The binder covers a surface of Activator of Hsp90 ATPase homolog 1-like protein, from Demequina, where strands, loops and helices meet. Hydrophobic side chains lie there alongside several charged ones. The binder is a nanobody, numbered sequentially along its chain, as is the target. All structures and outcomes here are computed predictions, and none comes from an experiment.

Target: MDISVEAPAEPPVLVATLRMPFPLSRVWTAVTEPLYIQEWFAPHGYTNRSVEMDVSPGGAWRMSQMDPEGNAFAFYGRFDIVERESRLRFSQTSEIFPDVTTWLRVEMAGSPAGTMMVVSHLFPSDYHRTAYLNLGGLARLREPLERLDTLLRSMS

Starting nanobody: QVQLVESGGGMVQPGGSLRLSCAASGFTSSSYIEHWVRRAPGKGPEWVSTIFDPGGYISYADSVEGRFTISRDNAKNTLYLQMNSLKPEDTALYYCAKIVIRSGFHLKRYWGQGTQVTVSS

Predicted complex (target, then binder):
């Protein structure tokens, strides 16, 4: 799996584009089922704990992400858009910046070769995006998607 | 090695003021995110305020906005919380936290031991 990550000058987004040799329905299941999300939605070496989520329009979500040394941070938000096999949009806030809301959009489409997916992480300003990048934001976008690919390979 | 030490807590009447300090030592990397968090008796932790250096980002919980002021002395590596117009509901153990980047882009949060603030008539 190749992941292309961009940080355009504007708007203040980080964009990951990936092509996955898996059926669209399998990708959709992996990105919307809470037990699967728990397996992949964190950087390498992190464990998701206390996962609570309702993957539906207006549904809330929260989890704690813990590294191997026990350092944990809470993340939470709400789903805005949940369109089967097409689009997710949800907010994200964390203990790292408790009053800052960012938005993630996941768009996907099928093809004979598998699934194309675009993940966009929108920040309130370029200042916030720059702060996120200084906290390892490129790895934080790329690594969960690498874990997603690993999960998808293990699914029959 | 790394250490956060809070001070400045104490007993004060409603409407009074206190200034908390959090002295940091032993940190070798840039630190970007610092918080004040409080724990009232019988309650879980409540976020109070954030300062993000560099860039001057400052924010407050609704319950303290307009009464508390977070600030930082970079030369002394010390975080402050000026608390004015104190109310009985501000009674809590106040902690500072400092979030740093570790190798591999992992974040680590360090906590101080806390300083008690008690507001009572």
């Amino acid at each position: 799996m190749d992941i292309s990550v961009e940080a355009p000058a504007e708007p203040p987004v980080l964009v990951a584009t990936l092509r996955m040799p898996f059926p669209l329905s399998r990708v959709w299941t992996a990105v919307t089922e809470p037990l699967y999300i728990q397996e992949w939605f964190a950087p390498h070496g992190y464990t998701n704990r206390s996962v609570e989520m309702d993957v539906s329009p207006g549904g809330a979500w929260r989890m704690s992400q813990m590294d191997p040394e026990g350092n944990a941070f809470a993340f939470y938000g709400r789903f805005d858009i949940v369109e089967r096999e097409s689009r997710l949009r949800f907010s994200q806030t964390s203990e790292i910046f408790p009053d800052v809301t960012t938005w993630l959009r996941v768009e996907m489409a099928g093809s004979p070769a598998g699934t194309m997916m675009v993940v966009s992480h929108l920040f309130p300003s370029d200042y916030h995006r720059t702060a996120y990048l200084n906290l390892g934001g490129l790895a934080r976008l790329r690594e969960p998607l690498e874990r997603l690919d690993t999960l998808l390979r293990s699914m029959s | 090695q790394v250490q956060l030490v809070e001070s400045g807590g104490g007993m004060v009447q409603p409407g009074g003021s206190l200034r908390l300090s959090c002295a940091a030592s032993g940190f070798t990397s840039s630190s970007y995110i610092e918080h004040w968090v409080r724990r009232a008796p019988g309650k879980g932790p409540e976020w109070v305020s954030t300062i993000f250096d560099p860039g001057g980002y400052i924010s407050y919980a609704d319950s303290v906005e307009g009464r508390f002021t977070i600030s930082r002395d970079n030369a002394k590596n010390t975080l402050y919380l000026q608390m004015n117009s104190l109310k009985p509901e501000d009674t809590a153990l106040y902690y500072c936290a400092k979030i740093v980047i570790r190798s591999g882009f992992h974040l680590k949060r360090y906590w101080g031991q806390g300083t008690q603030v008690t507001v009572s008539s």

Initially, CDR1 and CDR2 cover the target's Ile96–Asp99 loop and helical residues Tyr127, Ala131 and Leu135. CDR3 reaches from the target's strand residue Phe73 to helical Arg140. Each step modifies the template, the best design so far.

## Step 1: position 107

The CDR3 replacement p.Leu107Asn gives a large predicted loss. Leucine rests against target Phe73, Ile96, Leu135 and Arg140, whereas the variant cannot be placed reliably. A polar amide probably suits this mostly hydrophobic patch poorly.

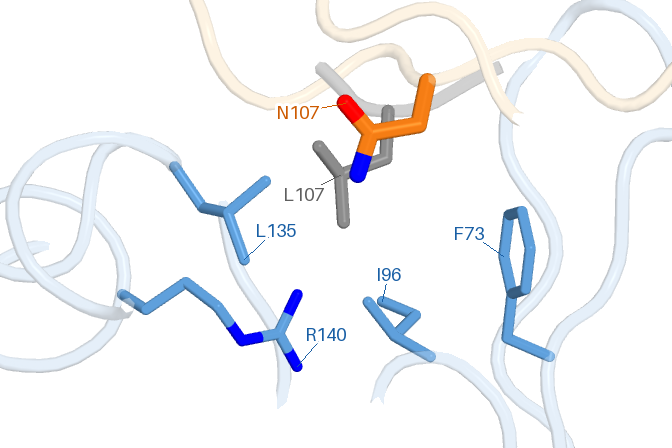
p.Leu107Asn beside Phe73, Ile96, Leu135 and Arg140, with the old side chain gray, the new one orange and target residues blue. Here and below, any dashes link polar atoms that lie close in one sampled model; the text counts only contacts that most of the models share.

## Step 2: position 59

With p.Ser59Asp in CDR2, the modelled interaction gets much weaker. Serine hydrogen-bonds to target Asp99, and no dependable arrangement emerges for the variant. Aspartate would exchange that donor for a like charge, a plausible source of repulsion.

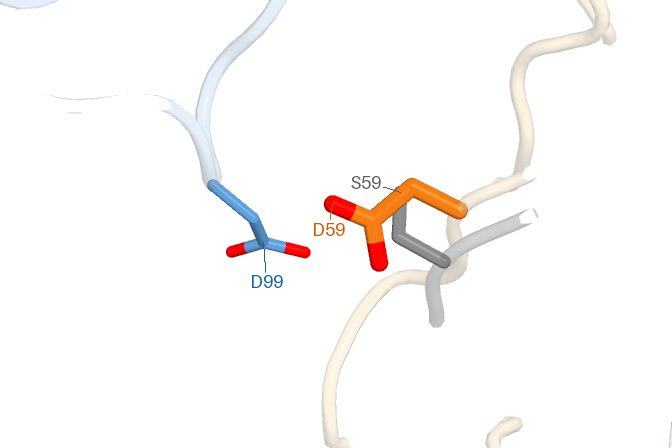
p.Ser59Asp beside target Asp99.

## Step 3: position 107

The replacement p.Leu107Ala is predicted to be tolerated, leaving the template unchanged. Alanine retains only target Phe73, but the binder shifts: its Phe52 reaches target Leu135, while its Phe105 meets Tyr132 and gains a backbone hydrogen bond to Tyr46. These additions may offset the lost packing.

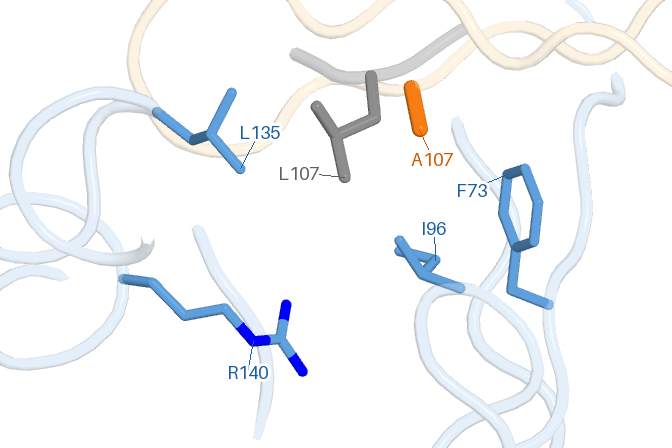
p.Leu107Ala among target Phe73, Ile96, Leu135 and Arg140.

## Step 4: positions 52, 105 and 107

Together, p.Phe52Leu, p.Phe105Thr and p.Leu107Glu are predicted to be very damaging. In the template, binder Phe52 contacts target Phe97 and Ala131, and binder Phe105 contacts Gly136 and Arg140. The variant has no trustworthy placement. Losing both rings and introducing charge at leucine's hydrophobic patch could each contribute.

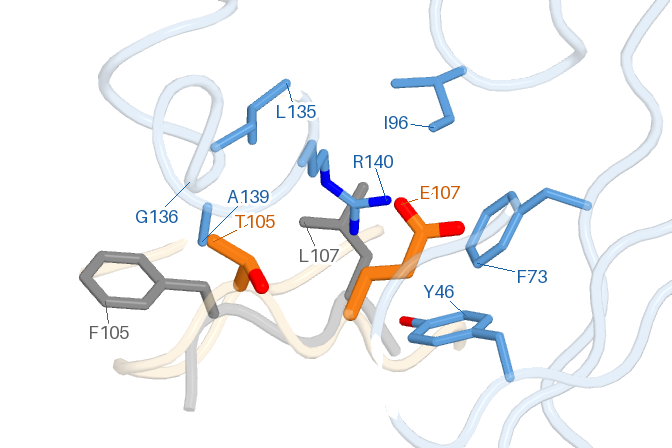
p.Leu107Glu and p.Phe105Thr, overlaid on the earlier pose, near target Phe73, Ile96, Gly136 and Arg140.

## Step 5: position 35

For p.His35Thr in CDR1, the predicted effect is negative. Histidine hydrogen-bonds to the backbone of target Ile96 and lies against Pro98. Threonine may be too short to do the same, though the variant's position is too uncertain to tell.

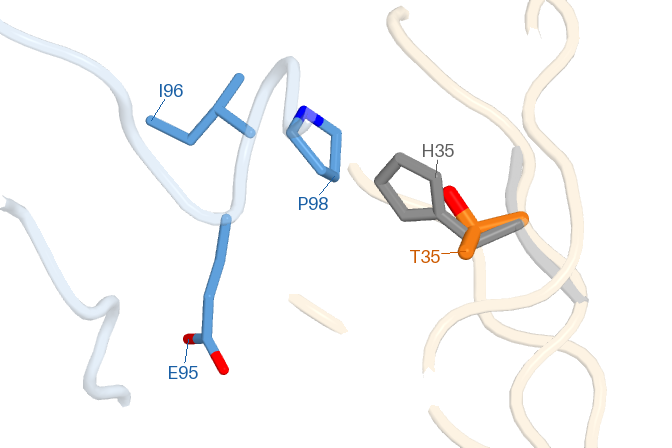
p.His35Thr, overlaid on the earlier pose, near target Glu95, Ile96 and Pro98.

## Step 6: positions 33 and 55

Combining p.Ile33Tyr and p.Gly55Trp is predicted to impair binding severely. Ile33 in CDR1 sits against target Phe97 and Leu135, while Gly55 in CDR2 grazes Tyr127. No convincing complex results once both are enlarged, perhaps because one or both rings crowd the interface.

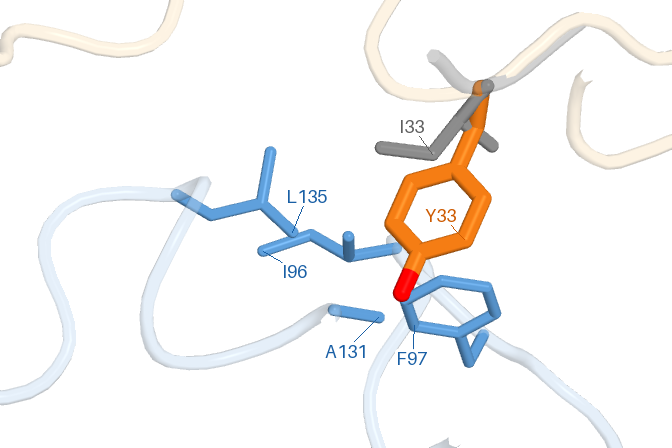
p.Ile33Tyr, overlaid on the earlier pose, near target Ile96, Phe97, Ala131 and Leu135.

## Step 7: position 107

The replacement p.Leu107Phe gives a predicted gain and enters the template. The ring keeps target Phe73 and Ile96, and as the binder shifts, its Phe105 takes over packing against Leu135 and Arg140. Aromatic contact with Phe73 may help, as may this redistribution within CDR3.

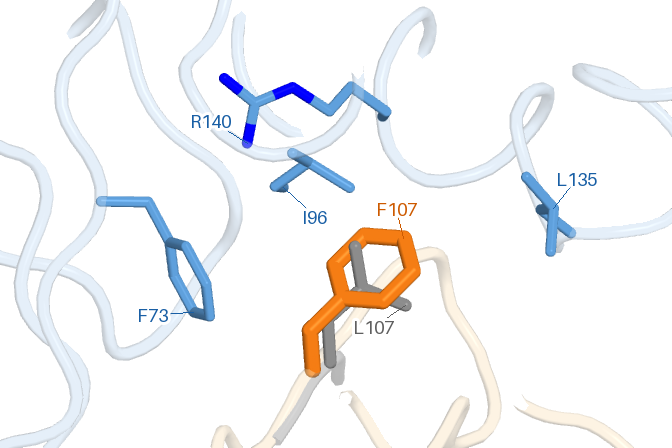
p.Leu107Phe among target Phe73, Ile96, Leu135 and Arg140.

## Step 8: positions 57 and 104

With p.Tyr57Asn and p.Gly104Trp, the predicted effect is strongly negative. Binder Tyr57 lies against target Phe97 and Tyr127 and hydrogen-bonds to Asp99; binder Gly104 only brushes Gly136. The variant cannot be positioned with confidence. Asparagine lacks tyrosine's reach and tryptophan may not fit, but their effects are not separable.

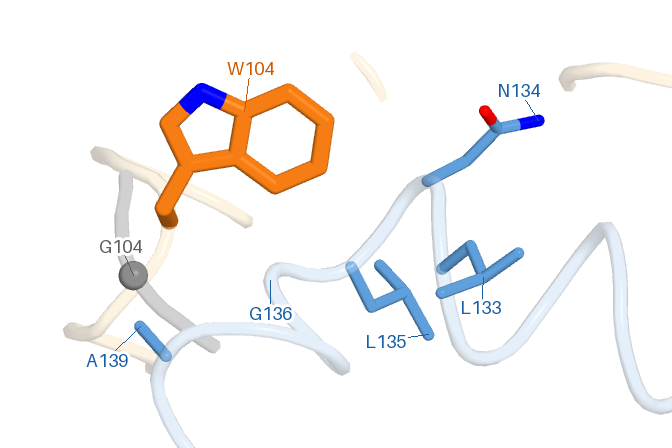
p.Gly104Trp near target Asn134, Leu135, Gly136 and Ala139.

## Step 9: positions 56, 106 and 109

The combination of p.Gly56Leu, p.His106Phe and p.Arg109Lys is predicted to impair binding. Binder Leu56 gains packing and a backbone hydrogen bond with target Tyr127. Binder Phe106 touches Gly45, Tyr46 and Asp67 but loses histidine's hydrogen bond to Tyr46. Binder Lys109 keeps the Phe73 contact and Glu95 salt bridge, but not arginine's bond to the Ala72 backbone. The lost bonds may outweigh the additions.

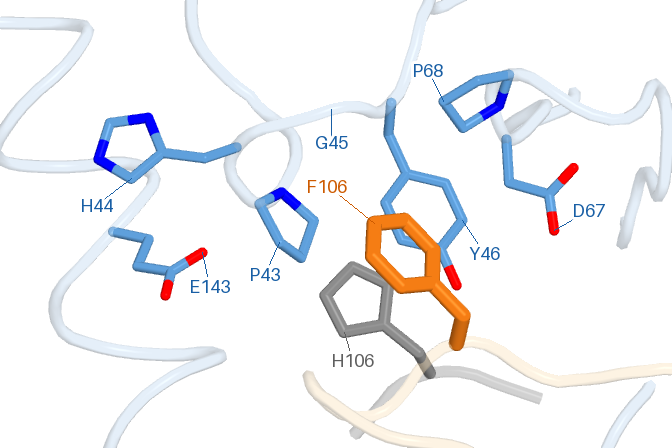
p.His106Phe near target Gly45, Tyr46 and Asp67.

## Step 10: positions 33 and 107

For p.Ile33Val with p.Phe107Ala, the predicted effect is about neutral, and neither is retained. Valine preserves the contact with target Phe97; alanine keeps Phe73 but loses Ile96. Binder Pro54 gains a backbone hydrogen bond to Tyr127, while binder Arg102 loses its salt bridge to Glu69. Opposing effects may cancel.

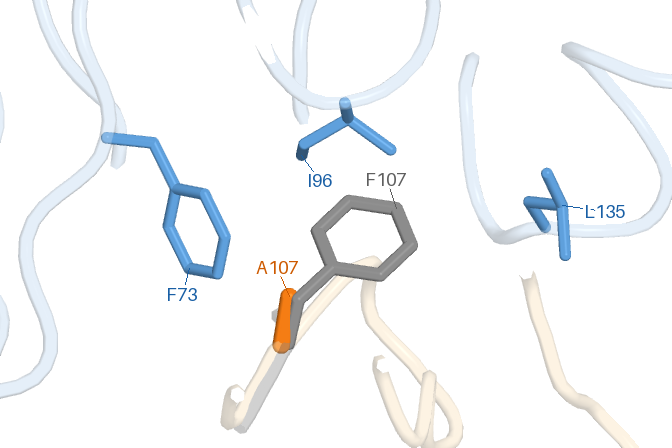
p.Phe107Ala beside target Phe73, Ile96 and Leu135.

## Step 11: positions 33 and 106

With p.Ile33Val and p.His106Arg, the modelled interaction gets stronger, and both join the template. Valine again holds target Phe97. Arginine gives up histidine's hydrogen bond and packing with target Tyr46, only skimming it and Asp67. A positive charge near Asp67 could help, but the contacts do not explain the gain.

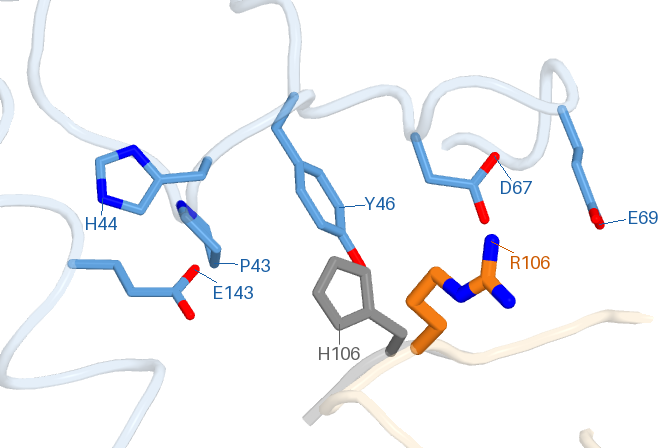
p.His106Arg near target Tyr46, Asp67, Glu69 and Glu143.

## Step 12: positions 53 and 107

Pairing p.Asp53Asn with p.Phe107Val brings a predicted loss. Neither residue at binder position 53 engages the target consistently, and valine still meets Phe73 and Ile96. Binder Phe105 loses target Gly136 and Gly137, and the salt bridge to Glu69 passes from binder Arg102 to Lys108. Since alanine is tolerated at 107 in other backgrounds, size alone is an unlikely explanation.

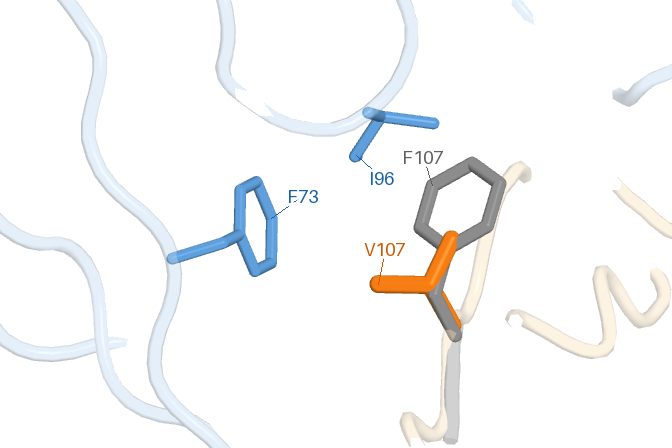
p.Phe107Val beside target Phe73 and Ile96.

## Step 13: positions 108 and 109

The adjacent replacements p.Lys108Arg and p.Arg109Asn are predicted to be highly damaging. Binder Lys108 touches target Asn71, while Arg109 links the Ala72 backbone, Phe73 and Glu95. The variant finds no reliable orientation. Losing the long, charged side chain at 109 is the likelier cause, although it is not tested alone.

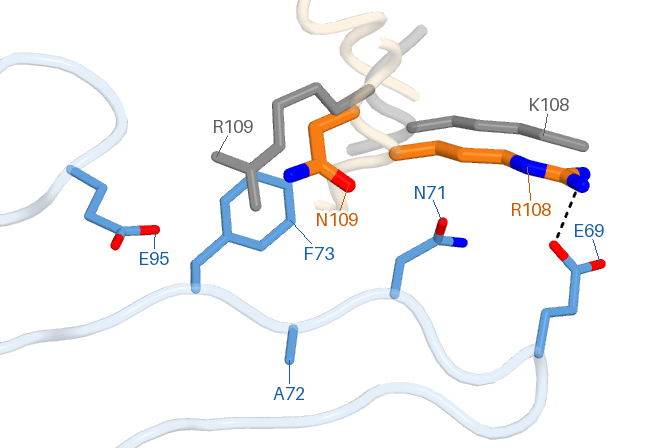
p.Arg109Asn and p.Lys108Arg near target Asn71, Ala72, Phe73 and Glu95.

## Step 14: position 105

On its own, p.Phe105Glu produces a large predicted loss. Phenylalanine contacts target Tyr132, Leu135, Gly136, Gly137 and Arg140, with a backbone hydrogen bond to Tyr46. Glutamate reaches only Gly136 and Ala139. Binder Phe107 picks up Tyr46 and Leu135, apparently too little to make up for replacing a broad ring with a charge.

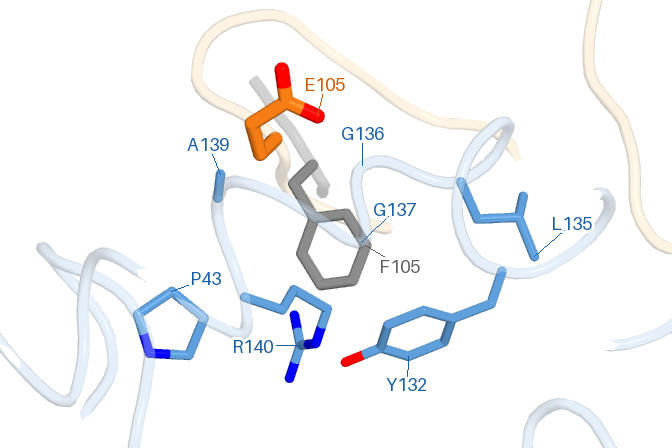
p.Phe105Glu among target Tyr132, Leu135, Gly136, Ala139 and Arg140.

## Step 15: positions 31, 101 and 102

Together, p.Ser31Thr, p.Ile101Tyr and p.Arg102Lys are predicted to improve binding greatly, and all enter the template. Tyrosine keeps isoleucine's contact with target Leu135 and adds Gly136. Threonine grazes Leu135, where serine has no lasting contact, and lysine drops the salt bridge to Glu69. Binder Phe107 gains Leu135, while Phe105 trades Leu135 and Gly137 for target Phe75. Better CDR3 packing is a plausible explanation, but no single replacement can take the credit.

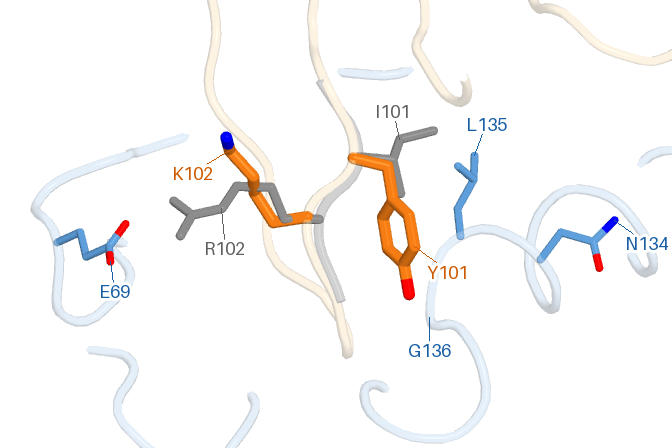
p.Ile101Tyr and p.Arg102Lys near target Glu69, Asn134, Leu135 and Gly136.

## Step 16: positions 101 and 107

With p.Tyr101Leu and p.Phe107Leu, the modelled interaction gets far weaker. The rings cover target Phe73, Ile96, Leu135 and Gly136. Without them the binder moves: its Leu101 merely brushes target Glu107, its Leu107 has no stable partner, and CDR1 and CDR2 lose contacts too. One or both rings may help hold this template in place.

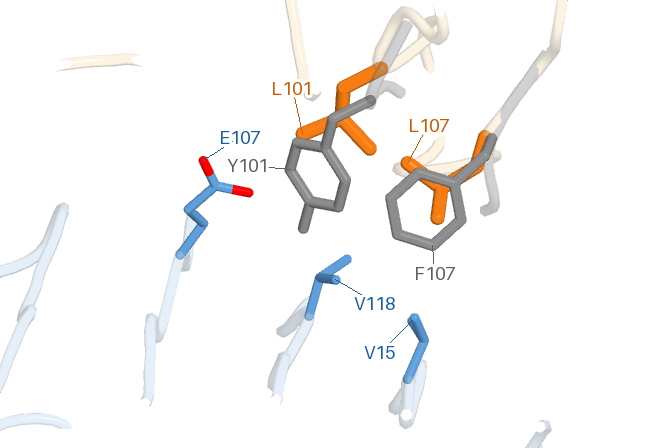
p.Phe107Leu and p.Tyr101Leu, with the old binder overlaid on the new pose, near target Val15, Glu107 and Val118.

## Step 17: position 105

For p.Phe105Leu, the predicted effect is negative. Leucine keeps most of the ring's partners and adds target Ala139, Glu143 and a backbone hydrogen bond to Arg140. However, it loses Phe75, and binder Tyr101 loses Gly136. The ring's particular fit seems to matter more than a wider spread of contacts.

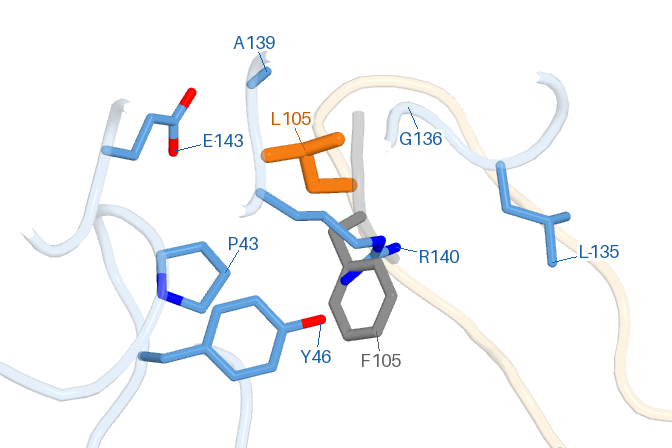
p.Phe105Leu among target Pro43, Tyr46, Gly136, Ala139, Arg140 and Glu143.

## Step 18: positions 52 and 108

The pair p.Phe52Trp and p.Lys108Gly is predicted to be damaging. Tryptophan keeps target Phe97 but exchanges Ala131 and Leu135 for Val100, Tyr127, His128 and a hydrogen bond to Asp99. Binder Tyr57 loses Phe97 and its own bond to Asp99, suggesting competition between the rings. Glycine scarcely reaches lysine's partner Asn71, and binder Ile99 loses Phe73, so either replacement could be responsible.

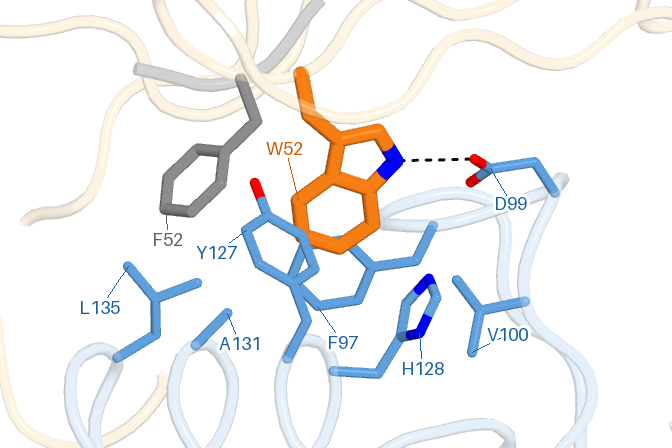
p.Phe52Trp among target Phe97, Asp99, Val100, Tyr127 and His128.

## The resulting design

The best design overall is the template from step 15, a large predicted gain over the start. It carries p.Ser31Thr, p.Ile33Val, p.Ile101Tyr, p.Arg102Lys, p.His106Arg and p.Leu107Phe, and its interface is modelled with confidence.

Final nanobody: QVQLVESGGGMVQPGGSLRLSCAASGFTSSTYVEHWVRRAPGKGPEWVSTIFDPGGYISYADSVEGRFTISRDNAKNTLYLQMNSLKPEDTALYYCAKIVYKSGFRFKRYWGQGTQVTVSS

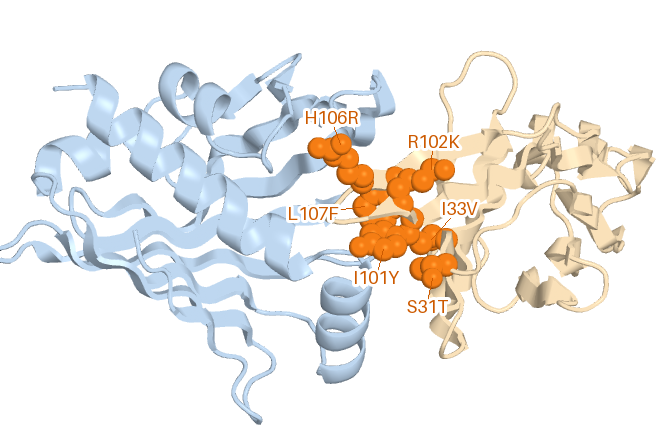
The whole final complex, with the target pale blue, the binder pale orange and side chains that differ from the start as orange spheres.

## What this target wants

The predictions favor an aromatic CDR3 spread across target Phe73, Phe75, Ile96, Leu135 and Gly136. Single replacements support phenylalanine at binder positions 105 and 107, although 107 can accommodate alanine. Binder Tyr101 and Arg106 are supported only in combinations.

Around the target's Glu95–Asp99 loop, the predictions favor hydrogen-bond donors: binder His35 for the Ile96 backbone, Ser59 and Tyr57 for Asp99, and Arg109 for Glu95 and the nearby Ala72 backbone. Binder Phe52 and a branched aliphatic residue at 33 cover target Phe97. Of these, only positions 35 and 59 are tested alone.

The predictions argue against acidic residues at binder positions 59 and 105, asparagine at 107 and threonine at 35. Less directly, they discourage glutamate at 107, shortening Tyr57 or Arg109, and adding bulk at 33, 52, 55 or 104. Extra contacts alone do not ensure a predicted gain, particularly when neighboring residues lose theirs.